Researcher: The target is a tautomerase family protein from Streptomyces, with this sequence: MPHYTVHIGEEALDGKVEPQLIAALTDAVGSVFGERLRTLVGVDLIGIPRHRRGIGGLPTGQAAPLITLSMREAAYHLPEIPDAPARLIAATADAMASVLGEDIREHTIVSIEGVPAGRTGVAGQVA

The starting design is a 76-residue minibinder: MTIPEEIDRAKFRLDLAITLMSHSKRTLRNKLESGAASSSKSRKQAVKDFKAYYKKLKAEKAQNIAKIAELKAQLQ

The two are predicted to dock like this:
Amino acid sequence: MPHYTVHIGEEALDGKVEPQLIAALTDAVGSVFGERLRTLVGVDLIGIPRHRRGIGGLPTGQAAPLITLSMREAAYHLPEIPDAPARLIAATADAMASVLGEDIREHTIVSIEGVPAGRTGVAGQVA
Amino acid sequence: MTIPEEIDRAKFRLDLAITLMSHSKRTLRNKLESGAASSSKSRKQAVKDFKAYYKKLKAEKAQNIAKIAELKAQLQ
């Protein structure tokens, strides 16, 4: 089912924003796919210490948000839900800005990943 | 749209129905254990709502199983 992996500077994860980020990202998926799929959204928040994000071979300061949403590829091709990847990119950025402030939007990178058929396993079985 | 792509969509919808069936059982259990359905009347309503929803999910599961079989037959 849908799963967010959020890499962000650990300084932003202050113990207060985490429930808000989880709720807002969950609602971002719900705004595109509806309530049934919203209830199944997973979210991992991963704090990146300073000096552990590099760009162009150089360590950076506070890591800007790098977000990956993973779903089965077929979910992005449902006829009843047009333009799902683009709508998810916009909704995910809105979710981040709503919790962390509008300034974060211009630094937020979102990748929409699709898992091909036959590449999802549950309990060691292809599902 | 190709038949393999239609199979992939039906498989996604099947997985969704199965996942929601499991999720709805957990949701009912949590309502009954947390006291959110604290009266005898509200507990009966929660069970009734669950049964109706679960029946719909079973039908969706069956529909997608049949759709996959139909589509695979068209590949033959």
């Amino acid at each position: 089912m849908p799963h967010y992996t959020v890499h962000i500077g650990e300084e932003a994860l202050d113990g207060k924003v985490e429930p808000q980020l989880i709720a807002a990202l969950t609602d971002a998926v719900g705004s595109v796919f509806g309530e049934r799929l919203r209830t199944l959204v997973g979210v991992d928040l991963i704090g990146i210490p300073r000096h552990r994000r590099g760009i162009g071979g150089l360590p950076t300061g506070q890591a800007a948000p790098l977000i990956t949403l993973s779903m089965r590829e077929a979910a992005y091709h449902l006829p009843e839900i047009p333009d799902a990847p683009a709508r998810l990119i916009a909704a995910t950025a809105d979710a981040m800005a709503s919790v962390l402030g509008e300034d974060i939007r211009e630094h937020t990178i979102v990748s929409i990943e699709g898992v091909p058929a036959g590449r999802t396993g549950v309990a060691g079985q292809v599902a | 749209m190709t038949i393999p792509e239609e199979i992939d969509r039906a498989k996604f919808r099947l997985d969704l129905a199965i996942t929601l069936m499991s999720h709805s059982k957990r949701t009912l259990r949590n309502k009954l254990e947390s006291g959110a359905a604290s009266s005898s009347k509200s507990r009966k309503q929660a069970v009734k709502d669950f049964k109706a929803y679960y029946k719909k999910l079973k039908a969706e599961k069956a529909q997608n199983i049949a759709k996959i079989a139909e589509l695979k037959a068209q590949l033959q």

Where do they meet?

Modeller: All structures and binding outcomes here are computed, and none is measured. On the binder's first helix, Phe12 sits among target Met1, Arg72, Ala75 and Leu78, while Leu16, Thr19, Leu20 and His23 cover a patch formed by target Met1, Arg36, Thr39 and Leu40. Binder Arg9 hydrogen-bonds to the backbone of target His77. Salt bridges join binder Arg13 to target Glu80, binder Asp15 to target Arg72, and Glu60, on the binder's second helix, to target Arg36.

Researcher: Binder Thr19 rests against target Met1 and Leu40. What does T19Y do?

Modeller: It makes a poorer predicted binder than the start. The variant has no reliable placement on the target, so I can only suggest that the aromatic ring is awkward to fit there.

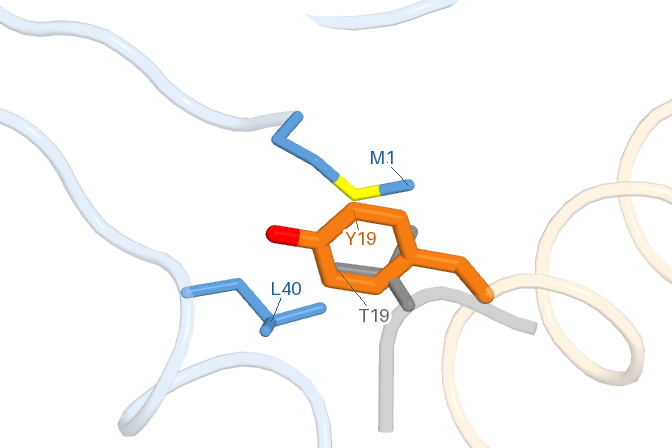
T19Y beside target Met1 and Leu40, with the old side chain gray, the new one orange and target residues blue. These views use one predicted model apiece and draw its polar contacts as dashes; the text goes by what most predictions agree on, which may be fewer bonds.

Researcher: Asp8, on the binder's first helix, only grazes target Ala74 and Ala117. How about D8L?

Modeller: That scores below the start, with no dependable bound arrangement. Leucine near two alanines sounds compatible, and the aspartate's faint contacts do not explain the decline.

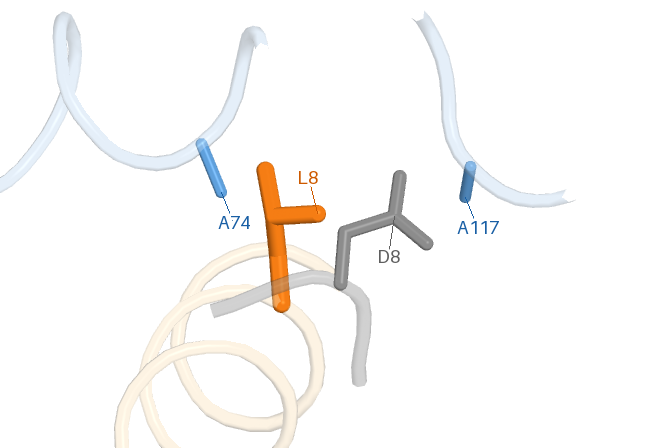
D8L with target Ala74 and Ala117.

Researcher: Back to binder Thr19, against target Met1 and Leu40. What about T19E?

Modeller: This change is predicted to strengthen binding, and the variant becomes the incumbent. Glu19 touches the same residues. Its negative charge may suit the surroundings of the target's amino terminus at Met1, although no salt bridge appears.

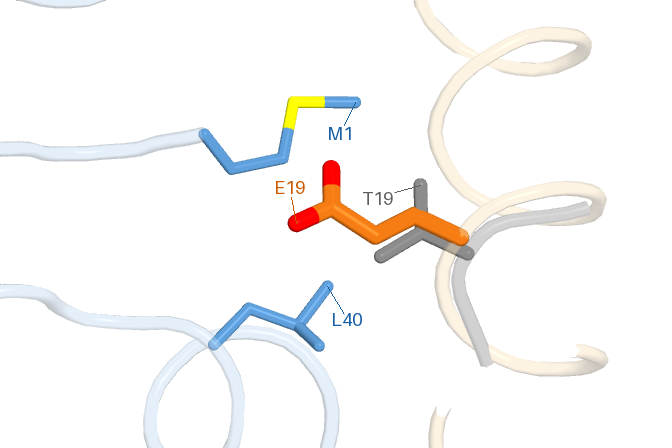
T19E with target Met1 and Leu40.

Researcher: In the incumbent, binder Asp8 brushes target Arg72, Ala74 and Ala117. What happens with D8I?

Modeller: It scores far below the incumbent. Ile8 meets target His77, and the interface shifts. Binder Met1 and Glu5 replace Arg9 against target Pro79, while binder Phe12 leaves target Met1 and Arg72 for Leu37. Since both leucine and isoleucine fare poorly, the aspartate may help align the helix, perhaps through attraction to target Arg72.

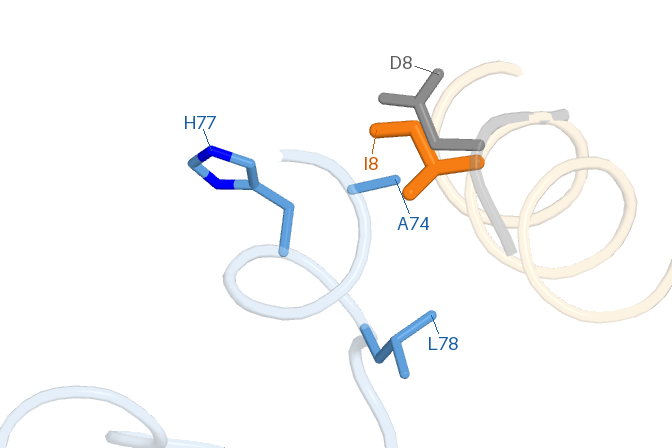
D8I with target Ala74, His77 and Leu78, the old binder overlaid on the new pose.

Researcher: Binder Glu19 lies against target Met1 and Leu40. How does E19R fare?

Modeller: It is a far poorer predicted binder, with no convincing docked position, so Glu19 stays. Taken with tyrosine, this suggests that the site favors an acid over bulk or positive charge.

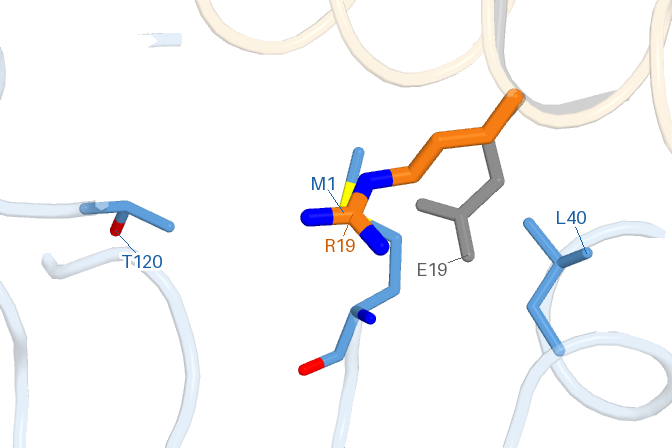
E19R overlaid on the earlier design's pose, with target Met1, Leu40 and Thr120.

Researcher: Binder Glu60 forms a salt bridge with target Arg36. What follows from E60K?

Modeller: Predicted binding weakens sharply, and the complex's geometry becomes uncertain. The likely cause is that an attractive pair gives way to neighboring positive charges.

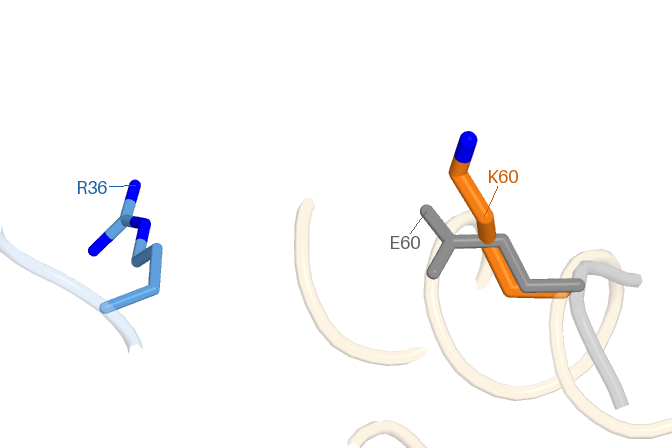
E60K with target Arg36.

Researcher: Binder Leu20 leans on target Arg36 and Leu40. What does L20A give?

Modeller: A poorer predicted binder. Ala20 still touches target Arg36 but loses Leu40. Binder Leu16 gains contact with target Arg36 and Leu37, and binder Tyr53 hydrogen-bonds to that arginine. These adjustments apparently cannot replace the nonpolar surface that leucine covers.

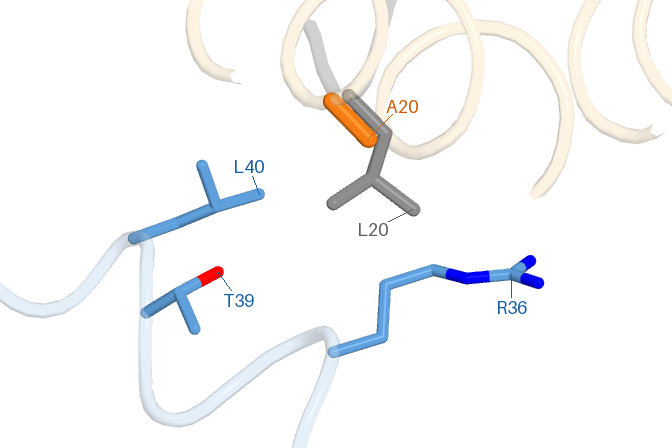
L20A with target Arg36, Thr39 and Leu40.

Researcher: Binder Arg13 pairs with target Glu80. What about R13Q?

Modeller: The variant scores far below the incumbent. Gln13 hardly reaches Glu80. Binder Arg9 takes over the salt bridge and moves from target Pro79 to Leu78, while binder Phe12 trades target Arg72 for Leu37. Neutral glutamine cannot make the ion pair, and supplying it from another position seems to disturb the packing nearby.

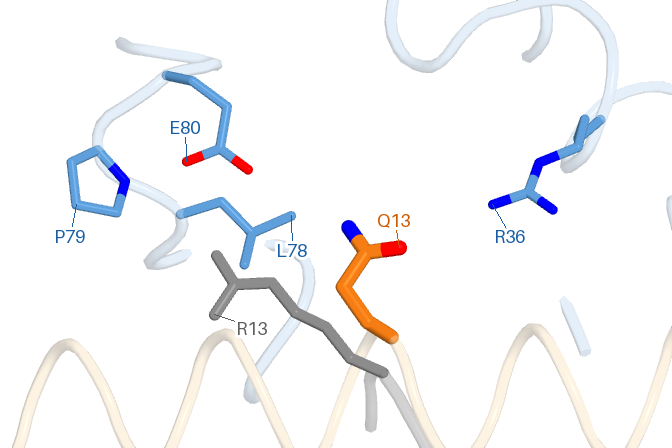
R13Q with target Arg36, Leu78, Pro79 and Glu80.

Researcher: Binder Leu20 is still against target Arg36 and Leu40. How does L20H compare?

Modeller: It is predicted to weaken binding greatly, and no trustworthy pose emerges. Alanine is probably too small for this spot, and histidine too polar and rigid, whereas leucine offers a suitably sized hydrocarbon.

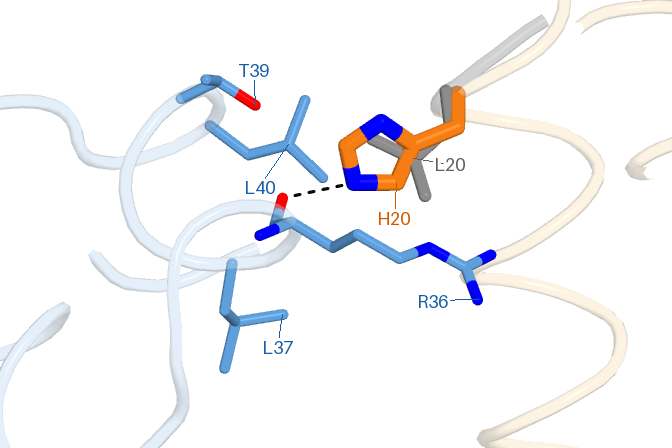
L20H with target Arg36, Leu37, Thr39 and Leu40.

Researcher: Lys11, on the binder's first helix, makes only glancing contact with target Arg72. What does K11D do?

Modeller: It scores about level with the incumbent, so Lys11 stays. Asp11 does form a salt bridge with Arg72. That may add little because binder Asp15 already pairs with this arginine, and because charged groups give up favorable contact with water when they pair.

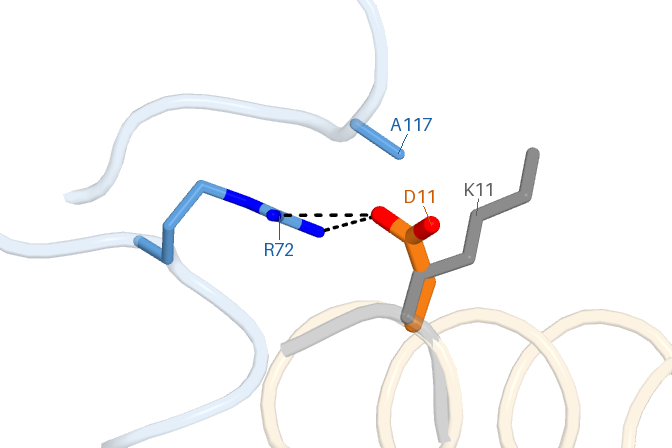
K11D with target Arg72 and Ala117.

Researcher: Returning to the bridge between binder Glu60 and target Arg36, what about E60L?

Modeller: This is a much poorer predicted binder, and its position on the target is unresolved. Leucine brings no positive charge, so repulsion alone cannot account for both changes here. Losing the acid is the likely common cause.

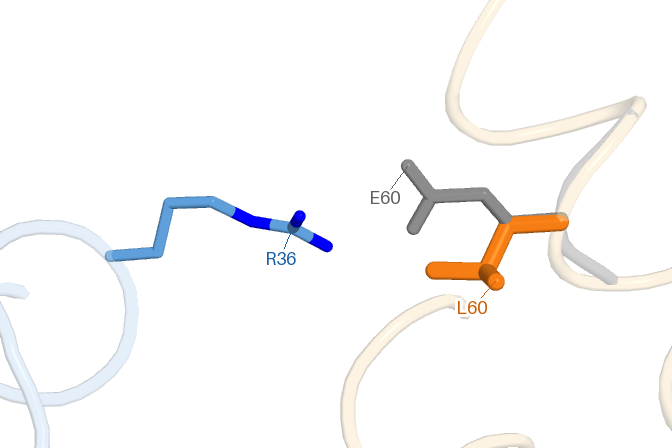
E60L overlaid on the earlier design's pose, with target Arg36.

Researcher: Lys56, on the binder's second helix, has no consistent contact with the target. What happens with K56E?

Modeller: It scores above the incumbent and is carried forward with T19E. Glu56, one helical turn from Glu60, makes its own salt bridge to target Arg36. Elsewhere, binder Arg9 shifts from target Pro79 to Leu78, and binder His23 loses target Thr39. Swapping a like charge for an opposite one near Arg36 plausibly secures the second helix.

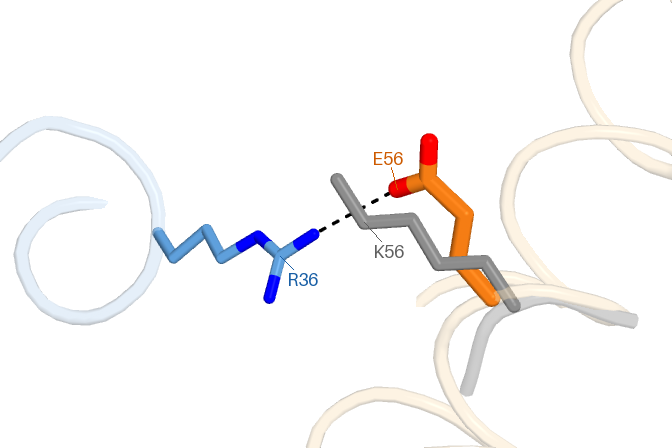
K56E with target Arg36.

Researcher: Binder Phe12 nestles among target Met1, Arg72, Ala75 and Leu78. How does F12Y fare?

Modeller: Predicted binding is far weaker, and the variant cannot be placed with confidence. Tyrosine adds only a hydroxyl, which suggests that this pocket lacks either room for it or a hydrogen-bond partner to offset its burial.

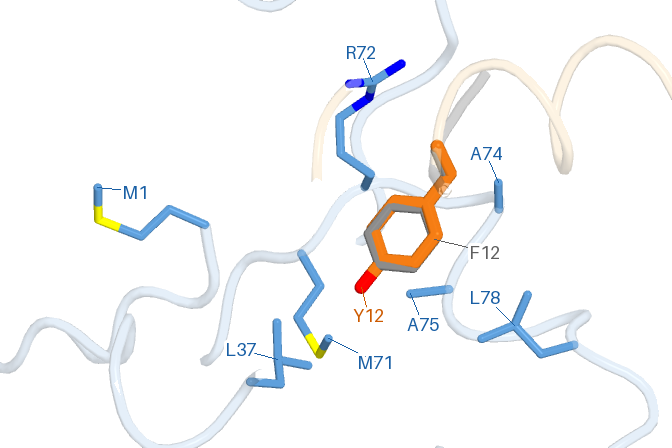
F12Y with target Met1, Leu37, Met71, Arg72, Ala74, Ala75 and Leu78.

Researcher: Binder Arg9 now rests on target Leu78. What does R9I do?

Modeller: It gives a better predicted binder, which becomes the incumbent. Ile9 lies against target His77. A compact hydrophobic side chain may fit this edge of the interface more readily than a long, flexible, charged one.

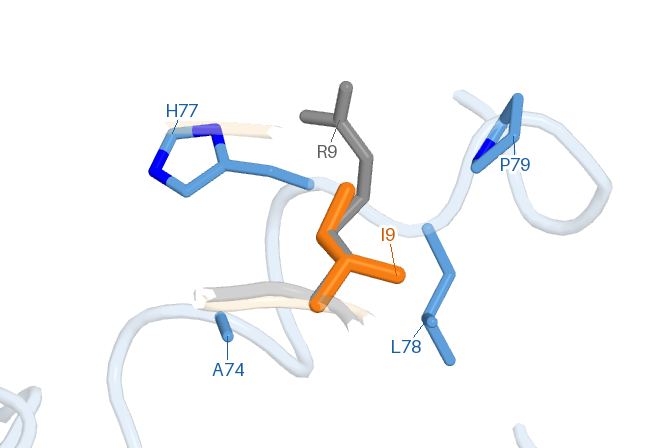
R9I with target Ala74, His77, Leu78 and Pro79.

Researcher: Here binder Phe12 touches target Met1, Arg72, Ala74, Ala75 and Leu78. What about F12M?

Modeller: That scores far below the incumbent. Met12 reaches all the same residues, though binder Tyr53 loses its packing against target Arg36. Having the same neighbors need not mean fitting equally well. With tyrosine also disfavored, the pocket seems to prefer a flat, rigid, wholly nonpolar ring.

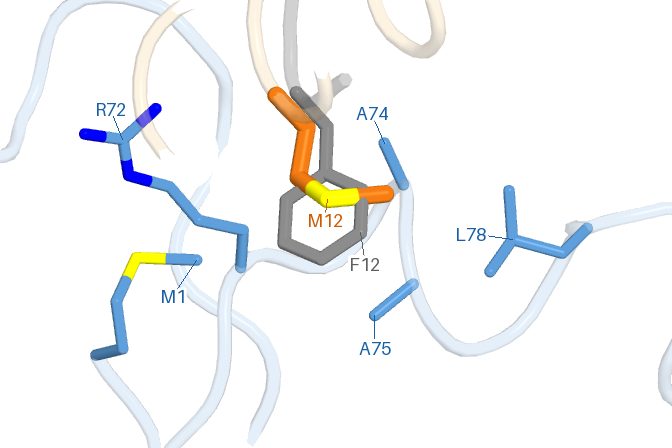
F12M with target Met1, Arg72, Ala74, Ala75 and Leu78.

Researcher: Binder Ile9 sits against target His77. How does I9K compare?

Modeller: It is predicted to weaken binding, so Ile9 stays. Lys9 touches target Leu78 as well as His77, yet both lysine and arginine rank below isoleucine. Hydrophobic character and shape probably matter more here than reach.

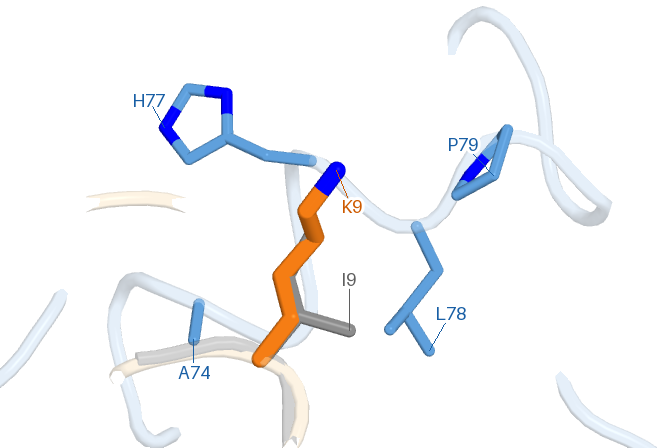
I9K with target Ala74, His77, Leu78 and Pro79.

Researcher: Which design ranks highest overall?

Modeller: R9I+T19E+K56E, a far better predicted binder than the start, with a confidently modelled interface. Its sequence is: MTIPEEIDIAKFRLDLAIELMSHSKRTLRNKLESGAASSSKSRKQAVKDFKAYYKELKAEKAQNIAKIAELKAQLQ

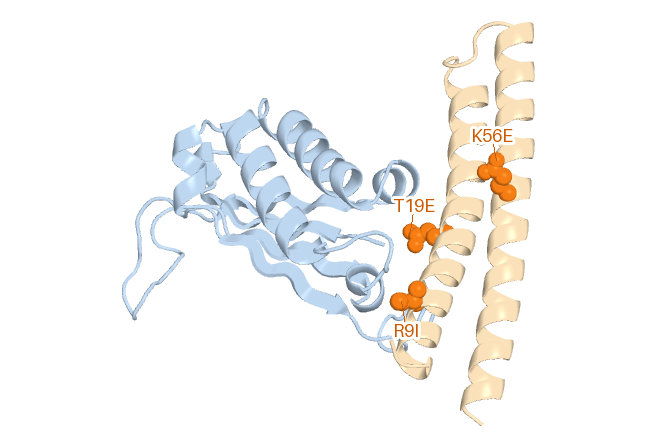
The final complex, with the target pale blue, the binder pale orange and the side chains changed by R9I+T19E+K56E as orange spheres.

Researcher: What does this target want from a binder?

Modeller: On the binder's first helix, the predictions favor Phe12 in the pocket between target Met1 and Leu78, Leu20 against target Arg36 and Leu40, a compact hydrophobic Ile9 on target His77, and an acidic Glu19 beside target Met1. Binder Leu16 and His23 complete that face, and binder Asp15 bridges to target Arg72, although no variant tests these three.

They also favor matched charges, with binder Arg13 opposite target Glu80 and binder Glu56 and Glu60 around target Arg36, where binder Tyr53 adds packing. An extra acid at binder position 11 brings no clear predicted gain.

The binder changes they disfavor are replacing Phe12 even with tyrosine or methionine, removing the charge at 13 or 60, making 20 small or polar, and placing tyrosine or arginine at 19, a positive charge at 9, or a branched hydrophobic residue at 8.